# Minibinder design against a eukaryotic protein tyrosine phosphatase

Target sequence: MFGRHKFVPPEKYGMVEDDVYRFAIPTDLNFPFLDRLGLRAVLVLDSEPIQDSFRFFLEDRGIKLIQTEQDKEDPFKNPWNPIRENVIIDALSALLEKKNYPIAVMCSLGRHRTGTVIGCLRKLQRWNLTSIFEEYRRFAGKPNLLHEQFIELFDTDLVDIPDNGPSWL

Starting binder sequence: NILEQYARGFFKQEFGDEVAEELMKELKRIVKENEDIEEIIEKLKEAIEEVAAKHGVELTDELQRQLKIFLHTAEKLLERMRANQ

Backbone model:
């Protein structure tokens, strides 16, 4: 059933909810798999420009690129940079807008920034913290004090829930 | 050390490079002069507020939320650092 050409999911692929996916920024190997998802939008949590091959892939298929702004230096060089509240709020706003569906949220490795955004989404869905941290750690590969503390303390009242938002919220 | 890396990032992000260095001096002094973690966190909060006021930085609701997260995380980092000694 997987045909003569392999469909290779991106690293850290997961279904967050119906029509909401998460994964690492894909390589060309992953593009046939991505085509099967029927994406309308991708939410990229890094401020650095995505690779040209991925940009071309999105443009050729009319997939909307939503990229959060990061006005600080390369996050890979200083993992201790604090998470900005507004980046999370903006990301959640994009994930709660059904016109973007199917949508995929991603960062370079699909681990920490993506895990923080999804962790805050689960808090908005009123998951208990134990379940939130188990999901975070499954994708990130390990606990992370900074990101888990941010999720725990994130004020979900800052997020505007649209009137016609997703049913699973 | 890991607390200093985290604190420097926070101070630069919220206050800029010059104020961040002043706050790093205060952080190092407070940690050196105090053994009780709760007291360190209280004195650090007070120092941040005093330095912010000195430089005309408004403690907006957003900054106060970020400060709360920073202080709670710093407390946990201190606990872990001392547990490993």
């Amino acid at each position: 059933m997987f045909g003569r050409h392999k469909f290779v999911p991106p690293e850290k692929y997961g279904m967050v909810e119906d029509d909401v996916y998460r994964f690492a920024i894909p390589t060309d190997l992953n593009f046939p798999f991505l085509d099967r998802l029927g994406l309308r939008a991708v939410l990229v949590l890094d401020s650095e420009p995505i690779q040209d091959s991925f940009r071309f892939f999105l443009e050729d298929r009319g997939i909307k690129l939503i990229q959060t702004e990061q006005d600080k230096e390369d996050p890979f060089k200083n993992p201790w940079n604090p998470i900005r509240e507004n980046v999370i709020i903006d990301a959640l706003s994009a994930l709660l807008e059904k016109k973007n569906y199917p949508i995929a949220v991603m960062c370079s490795l699909g681990r920490h920034r993506t895990g923080t955004v999804i962790g805050c989404l689960r808090k908005l869905q009123r998951w208990n913290l134990t379940s939130i941290f188990e999901e975070y750690r499954r994708f990130a590969g390990k606990p992370n004090l900074l990101h888990e503390q941010f999720i725990e303390l994130f004020d979900t009242d800052l997020v505007d829930i649209p009137d016609n938002g997703p049913s699973w919220l | 050390n890991i607390l200093e890396q985290y604190a420097r990032g926070f101070f630069k992000q919220e206050f800029g490079d010059e104020v961040a260095e002043e706050l790093m001096k205060e952080l190092k002094r407070i940690v050196k002069e105090n053994e009780d973690i709760e007291e360190i966190i209280e004195k650090l909060k007070e120092a941040i507020e005093e330095v912010a006021a000195k430089h005309g930085v408004e403690l907006t609701d957003e900054l106060q939320r970020q400060l709360k997260i920073f202080l709670h995380t710093a407390e946990k980092l201190l606990e872990r650092m001392r547990a490993n000694q």

All structures and binding effects described here were computed, not measured.

## Trial 1: Ile2→Pro

Ile2, at the start of the binder's first helix, packed against Trp80 in a target loop. In silico, the Ile2→Pro variant's affinity improved over the starting design.

Pro2 kept the Trp80 contact, and binder Tyr6 gained one with target Pro82. Proline is well tolerated at the start of a helix, and its ring may sit favorably against tryptophan. This variant became the working design.

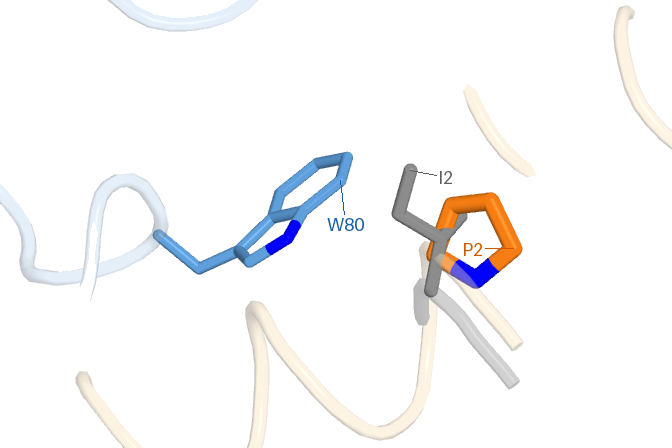
Ile2→Pro beside target Trp80, with the old side chain in gray, the new one in orange and the target in blue. Dashes in these pictures mark polar contacts in a single prediction; the discussion ignores those that don't recur across predictions.

## Trial 2: Gly9→Ala

Gly9, in the first helix, only grazed target Asn81 and Pro82. The complex with the Gly9→Ala variant was predicted to be much tighter than with the working design.

Ala9 packed against target Trp80, and binder Thr73 reached Leu145, although the Tyr6 contact with target Pro82 and the His72 hydrogen bond to target Gln149 were lost. Alanine probably steadied the helix while adding a methyl group small enough to fit against the loop. The substitution was kept.

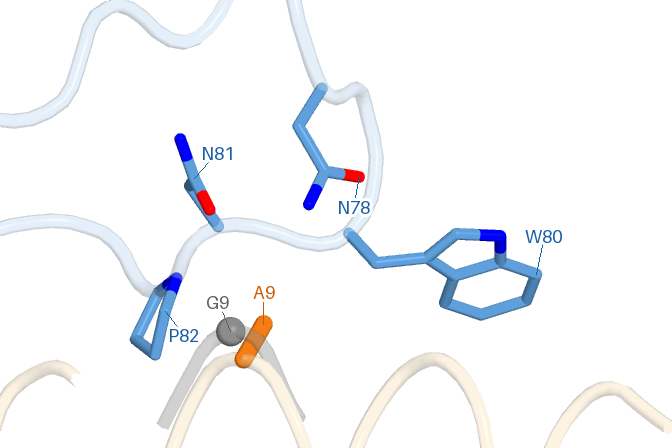
Gly9→Ala with target Asn78, Trp80, Asn81 and Pro82.

## Trial 3: Pro2→Met and Lys76→Ile

Pro2 rested on target Trp80, and Lys76, in the binder's fourth helix, lay against target Leu145. After Pro2→Met and Lys76→Ile, the binder was predicted to hold the target far more loosely than the working design did.

The variant could not be placed reliably on the target. Losing proline's rigidity or lysine's long, flexible chain could have been responsible, but the effects could not be separated. Neither substitution was kept.

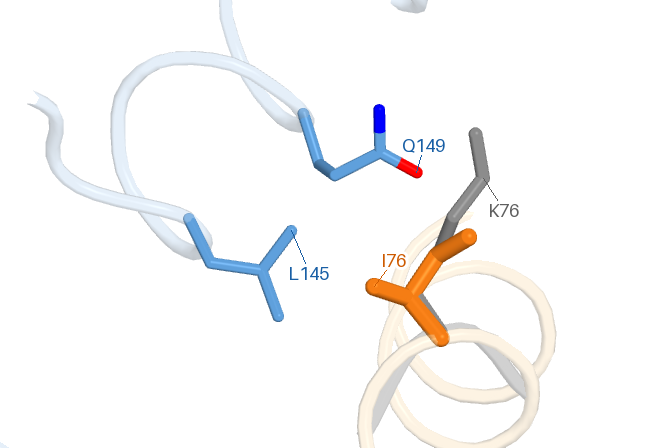
Lys76→Ile overlaid on the earlier pose, with target Leu145 and Gln149.

## Trial 4: Ala9→Glu and Phe10→Tyr

In the first helix, Ala9 touched target Trp80 and Phe10 touched target Pro82. Predicted affinity after Ala9→Glu and Phe10→Tyr was sharply reduced.

No dependable binding arrangement emerged. Glutamate may have been too large and too charged for a site so close to the loop, though the added hydroxyl at position 10 could also have contributed. The working design stayed as it was.

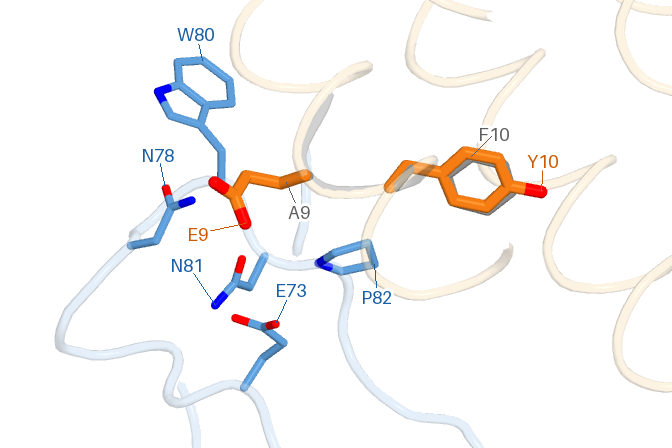
Ala9→Glu and Phe10→Tyr overlaid on the earlier pose, with target Glu73, Asn78, Trp80, Asn81 and Pro82.

## Trial 5: Leu59→Met and Glu62→Arg

Leu59, in a binder loop, had no consistent target contact, while Glu62, in the fourth helix, sat near the like-charged target Glu85. Together, Leu59→Met and Glu62→Arg were expected to strengthen the complex.

Arg62 packed against Glu85, binder Tyr6 regained target Pro82, and Met59 made no lasting contact. Relief of charge repulsion was a plausible explanation, although neither substitution was tested alone. Both entered the working design.

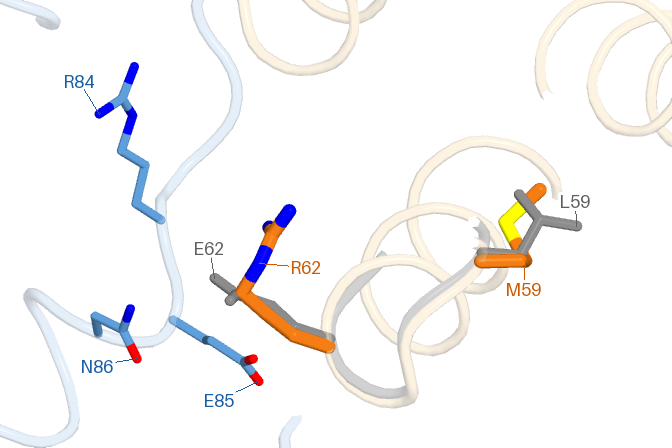
Leu59→Met and Glu62→Arg, shown with target Arg84, Glu85 and Asn86.

## Trial 6: Ile69→Val and Arg80→Lys

In the fourth helix, Ile69 packed against target Phe150 and Leu153, and Arg80 against target Leu145. In silico, affinity with Ile69→Val and Arg80→Lys fell far below that of the working design.

The binder shifted, bringing Val69 against target Ile89 and Leu158 and leaving Lys80 without a stable partner. Binder Arg62 lost Glu85, and Thr73 lost Leu145 and Leu146. One or both smaller side chains may have failed to hold the helix in place. The pair was dropped.

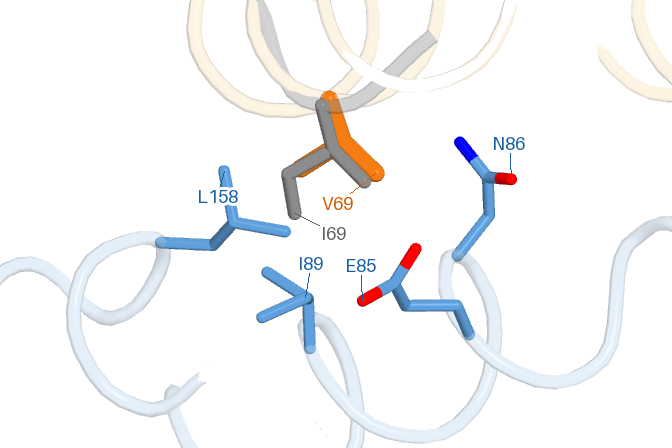
Ile69→Val, with the earlier binder overlaid on the new pose, near target Glu85, Asn86, Ile89 and Leu158.

## Trial 7: Ile69→Phe

Ile69 occupied the hydrophobic patch formed by target Phe150 and Leu153. The Ile69→Phe variant was predicted to bind much less tightly than the working design.

Its position on the target was uncertain. Phenylalanine is also hydrophobic, so the size and shape of its ring were the likelier problem. Ile69 was retained.

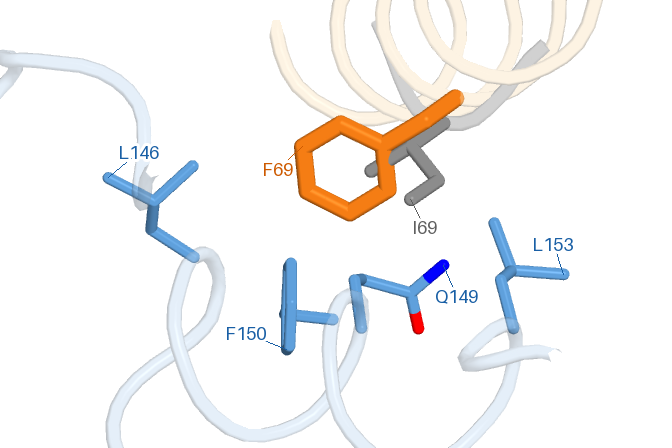
Ile69→Phe with target Leu146, Gln149, Phe150 and Leu153.

## Trial 8: Tyr6→Phe and Phe10→Trp

Binder Tyr6 touched target Trp80, Pro82 and Leu146, and Phe10 also touched Pro82. After Tyr6→Phe and Phe10→Trp, the binder's modelled grip was far looser than the working design's.

Phe6 kept Trp80 and Leu146 but lost Pro82, which Trp10 still touched. In the fourth helix, Arg62 lost target Glu85, Thr73 lost Leu145, and Gln66 lost its hydrogen bond to the Ile83 backbone. The missing hydroxyl, the bulkier ring or both may have disturbed how the two helices sat together. Neither change was carried forward.

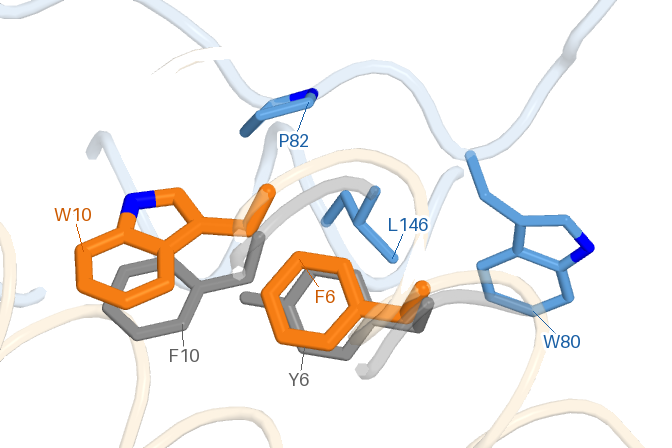
Tyr6→Phe and Phe10→Trp with target Trp80, Pro82 and Leu146.

## Trial 9: Lys32→Glu

Lys32, in the binder's second helix, had no regular contact with the target. Computed affinity after Lys32→Glu was essentially unchanged.

Glu32 made no contact either, and the charge reversal was probably too far from the interface to matter. The working design kept Lys32.

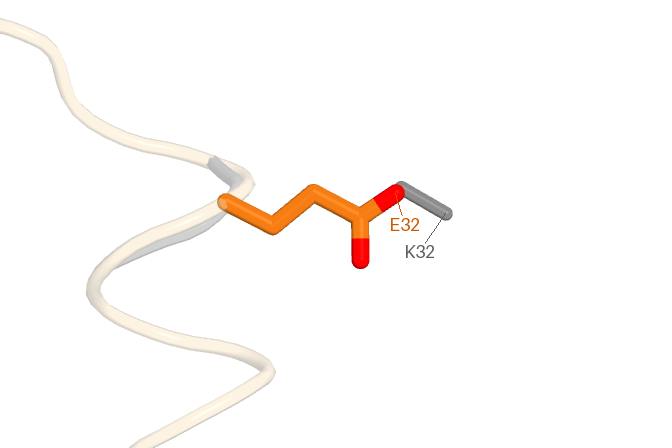
Lys32→Glu, with no target residue close enough to be drawn.

## Trial 10: Thr73→Met

Thr73, in the fourth helix, sat against target Leu145 and Leu146. Thr73→Met was expected to weaken the complex greatly.

Met73 touched both leucines and also Gln149, but binder Arg62 lost target Glu85, and Gln66 lost its hydrogen bond to the Ile83 backbone. The longer side chain may have propped the helix away from the target, gaining a local contact at the cost of others further along. It was not adopted.

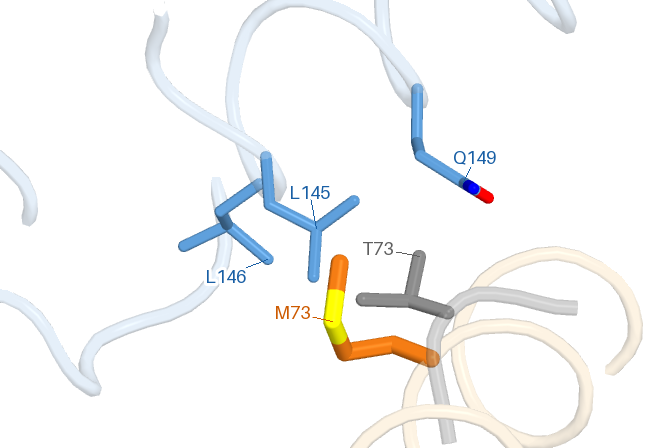
Thr73→Met with target Leu145, Leu146 and Gln149.

## Trial 11: Arg62→Gln

Binder Arg62 lay against target Glu85. In silico, the Arg62→Gln variant's affinity was on par with the working design.

Gln62 only brushed target Glu85 and Asn86, and binder Tyr6 lost Pro82. That a neutral polar residue did about as well suggested that a positive charge was not essential here. Arg62 stayed.

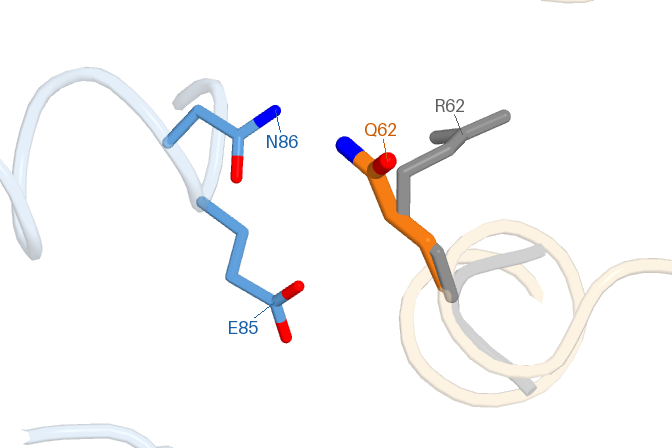
Arg62→Gln with target Glu85 and Asn86.

## Trial 12: Leu77→Val

Leu77, in the fourth helix, bridged target Trp80 and Leu145. The modelled complex with the Leu77→Val variant was much weaker than with the working design.

Val77 scarcely reached Trp80, the binder moved, and the contacts of Arg62 with target Glu85 and of Thr73 with target Leu145 disappeared. Valine was probably too short to span the gap, and it also favors helices less than leucine does. Leu77 was retained.

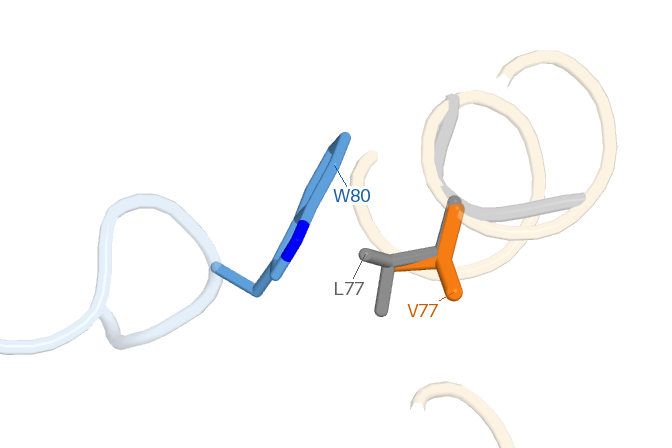
Leu77→Val, with the earlier binder overlaid on the new pose, beside target Trp80.

## Trial 13: Lys76→Asp

Binder Lys76 ran along target Leu145 and Gln149. After Lys76→Asp, the binder was predicted to hold on far more loosely than the working design did.

Asp76 still touched Leu145 and formed a hydrogen bond to Gln149, so the contacts did not explain the decline. The reversed charge or aspartate's low helix propensity may have mattered. The substitution was discarded.

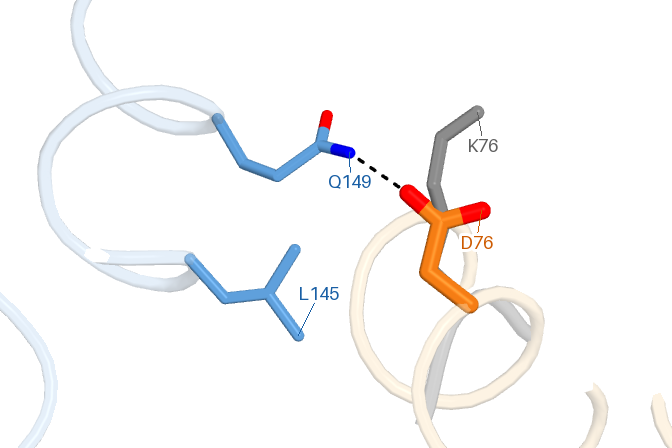
Lys76→Asp with target Leu145 and Gln149.

## Trial 14: Tyr6→Ile and Leu77→Tyr

Binder Tyr6 and Leu77 both touched target Trp80, with Tyr6 also reaching Pro82 and Leu146, and Leu77 reaching Leu145. Predicted affinity after Tyr6→Ile and Leu77→Tyr dropped steeply.

The variant had no well-defined placement. Removing a ring from one helix and adding one to the other may have spoiled the fit around Trp80, though either change alone might have done so. The working design was unchanged.

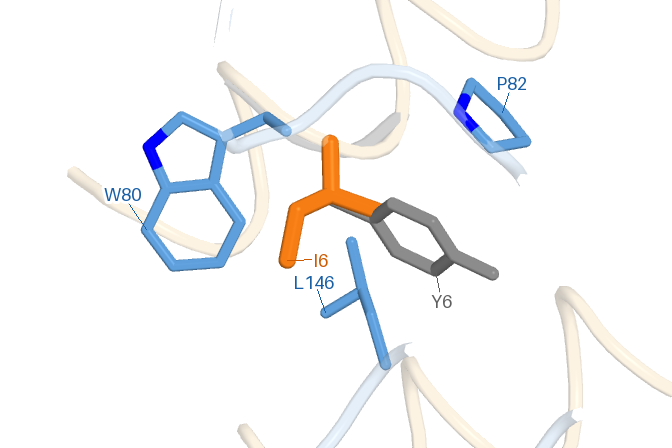
Tyr6→Ile overlaid on the earlier pose, with target Trp80, Pro82 and Leu146.

## Trial 15: Ala9→Val and Arg62→Lys

In the working design, Ala9 lightly touched target Asn78, Trp80, Asn81 and Pro82, and Arg62 rested on Glu85. Ala9→Val with Arg62→Lys was expected to weaken the complex severely.

No trustworthy arrangement was found. Since lysine preserved the charge at position 62, crowding of the target loop by the branched valine seemed the likelier cause, but this was not isolated. Both substitutions were set aside.

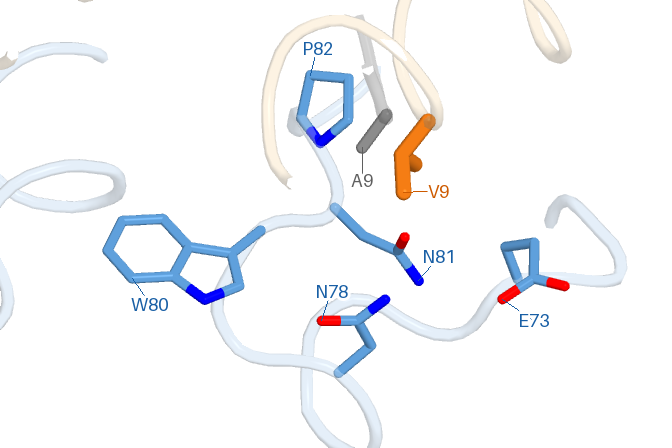
Ala9→Val with target Glu73, Asn78, Trp80, Asn81 and Pro82.

## Trial 16: Arg62→Leu

Binder Arg62 packed against the acidic target residue Glu85. In silico, the Arg62→Leu variant's affinity declined sharply relative to the working design.

The binder's placement became unreliable. Arginine and glutamine can both donate hydrogen bonds, whereas leucine cannot, which may have made it a poor neighbor for target Glu85 and Asn86. Arg62 remained.

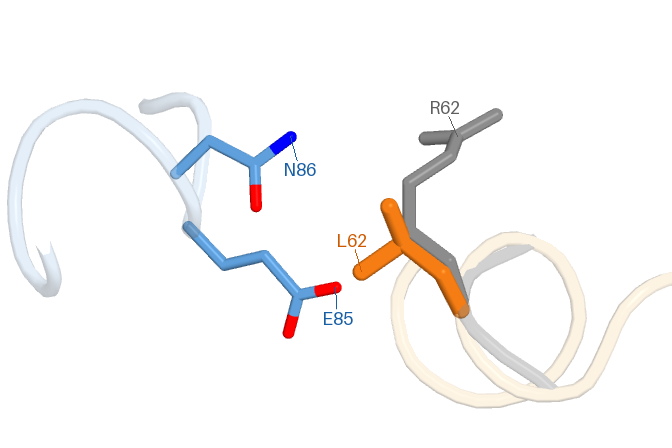
Arg62→Leu overlaid on the earlier pose, with target Glu85 and Asn86.

## Trial 17: Ile69→His

Binder Ile69 sat on target Phe150 and Leu153. The Ile69→His variant was predicted to form a far weaker complex than the working design.

Its binding mode could not be established. A polar ring probably matched this patch in neither chemistry nor shape. The substitution was not kept.

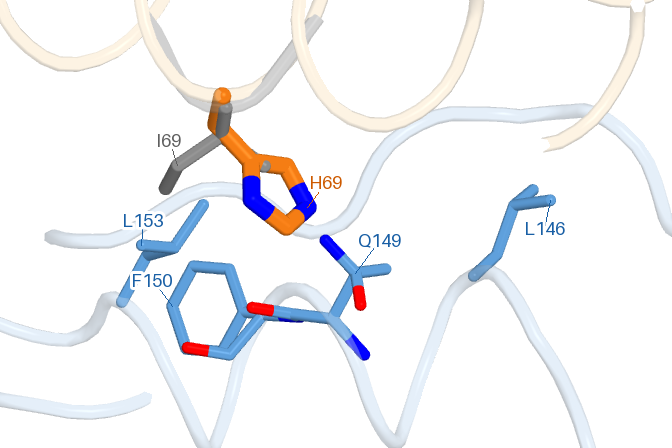
Ile69→His overlaid on the earlier pose, with target Leu146, Gln149, Phe150 and Leu153.

## The resulting design

The best design came from trial 5 and carried Ile2→Pro, Gly9→Ala, Leu59→Met and Glu62→Arg. It was predicted to bind far better than the starting design, with a confidently modelled interface.

Final binder sequence: NPLEQYARAFFKQEFGDEVAEELMKELKRIVKENEDIEEIIEKLKEAIEEVAAKHGVEMTDRLQRQLKIFLHTAEKLLERMRANQ

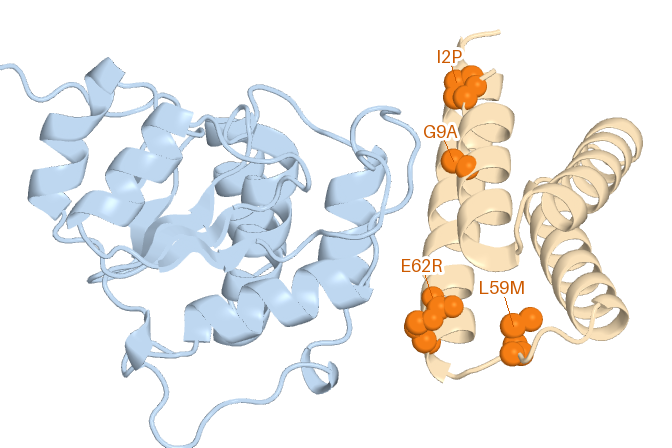
The final complex, with the target in pale blue, the binder in pale orange and side chains that differ from the start as orange spheres.

## What the target wants from a binder

The predictions favored a first helix fitted closely to the target loop around Trp80. Binder Pro2, Gln5 and Tyr6 gathered on that tryptophan, Tyr6 and Phe10 covered Pro82, and Gln13 hydrogen-bonded to Arg84. Position 9 did best with alanine; larger residues there fared poorly, though only alongside other changes.

On the fourth helix, they favored side chains sized to the target's hydrophobic surface: Ile69 on Phe150 and Leu153, a compact Thr73 on Leu145 and Leu146, and Leu77 between Trp80 and Leu145. The long chains of Lys76 and Arg80 also covered Leu145. At the helix's polar end, Arg65 formed a salt bridge with target Glu85, Gln66 hydrogen-bonded to the Ile83 backbone, and position 62 accepted arginine or glutamine.

The predictions argued against rings at binder position 69, methionine at 73, aspartate at 76, valine at 77, and leucine or probably an acidic residue at 62. An added contact or hydrogen bond did not by itself improve predicted binding, so a substitution was best judged by its effect on the whole interface.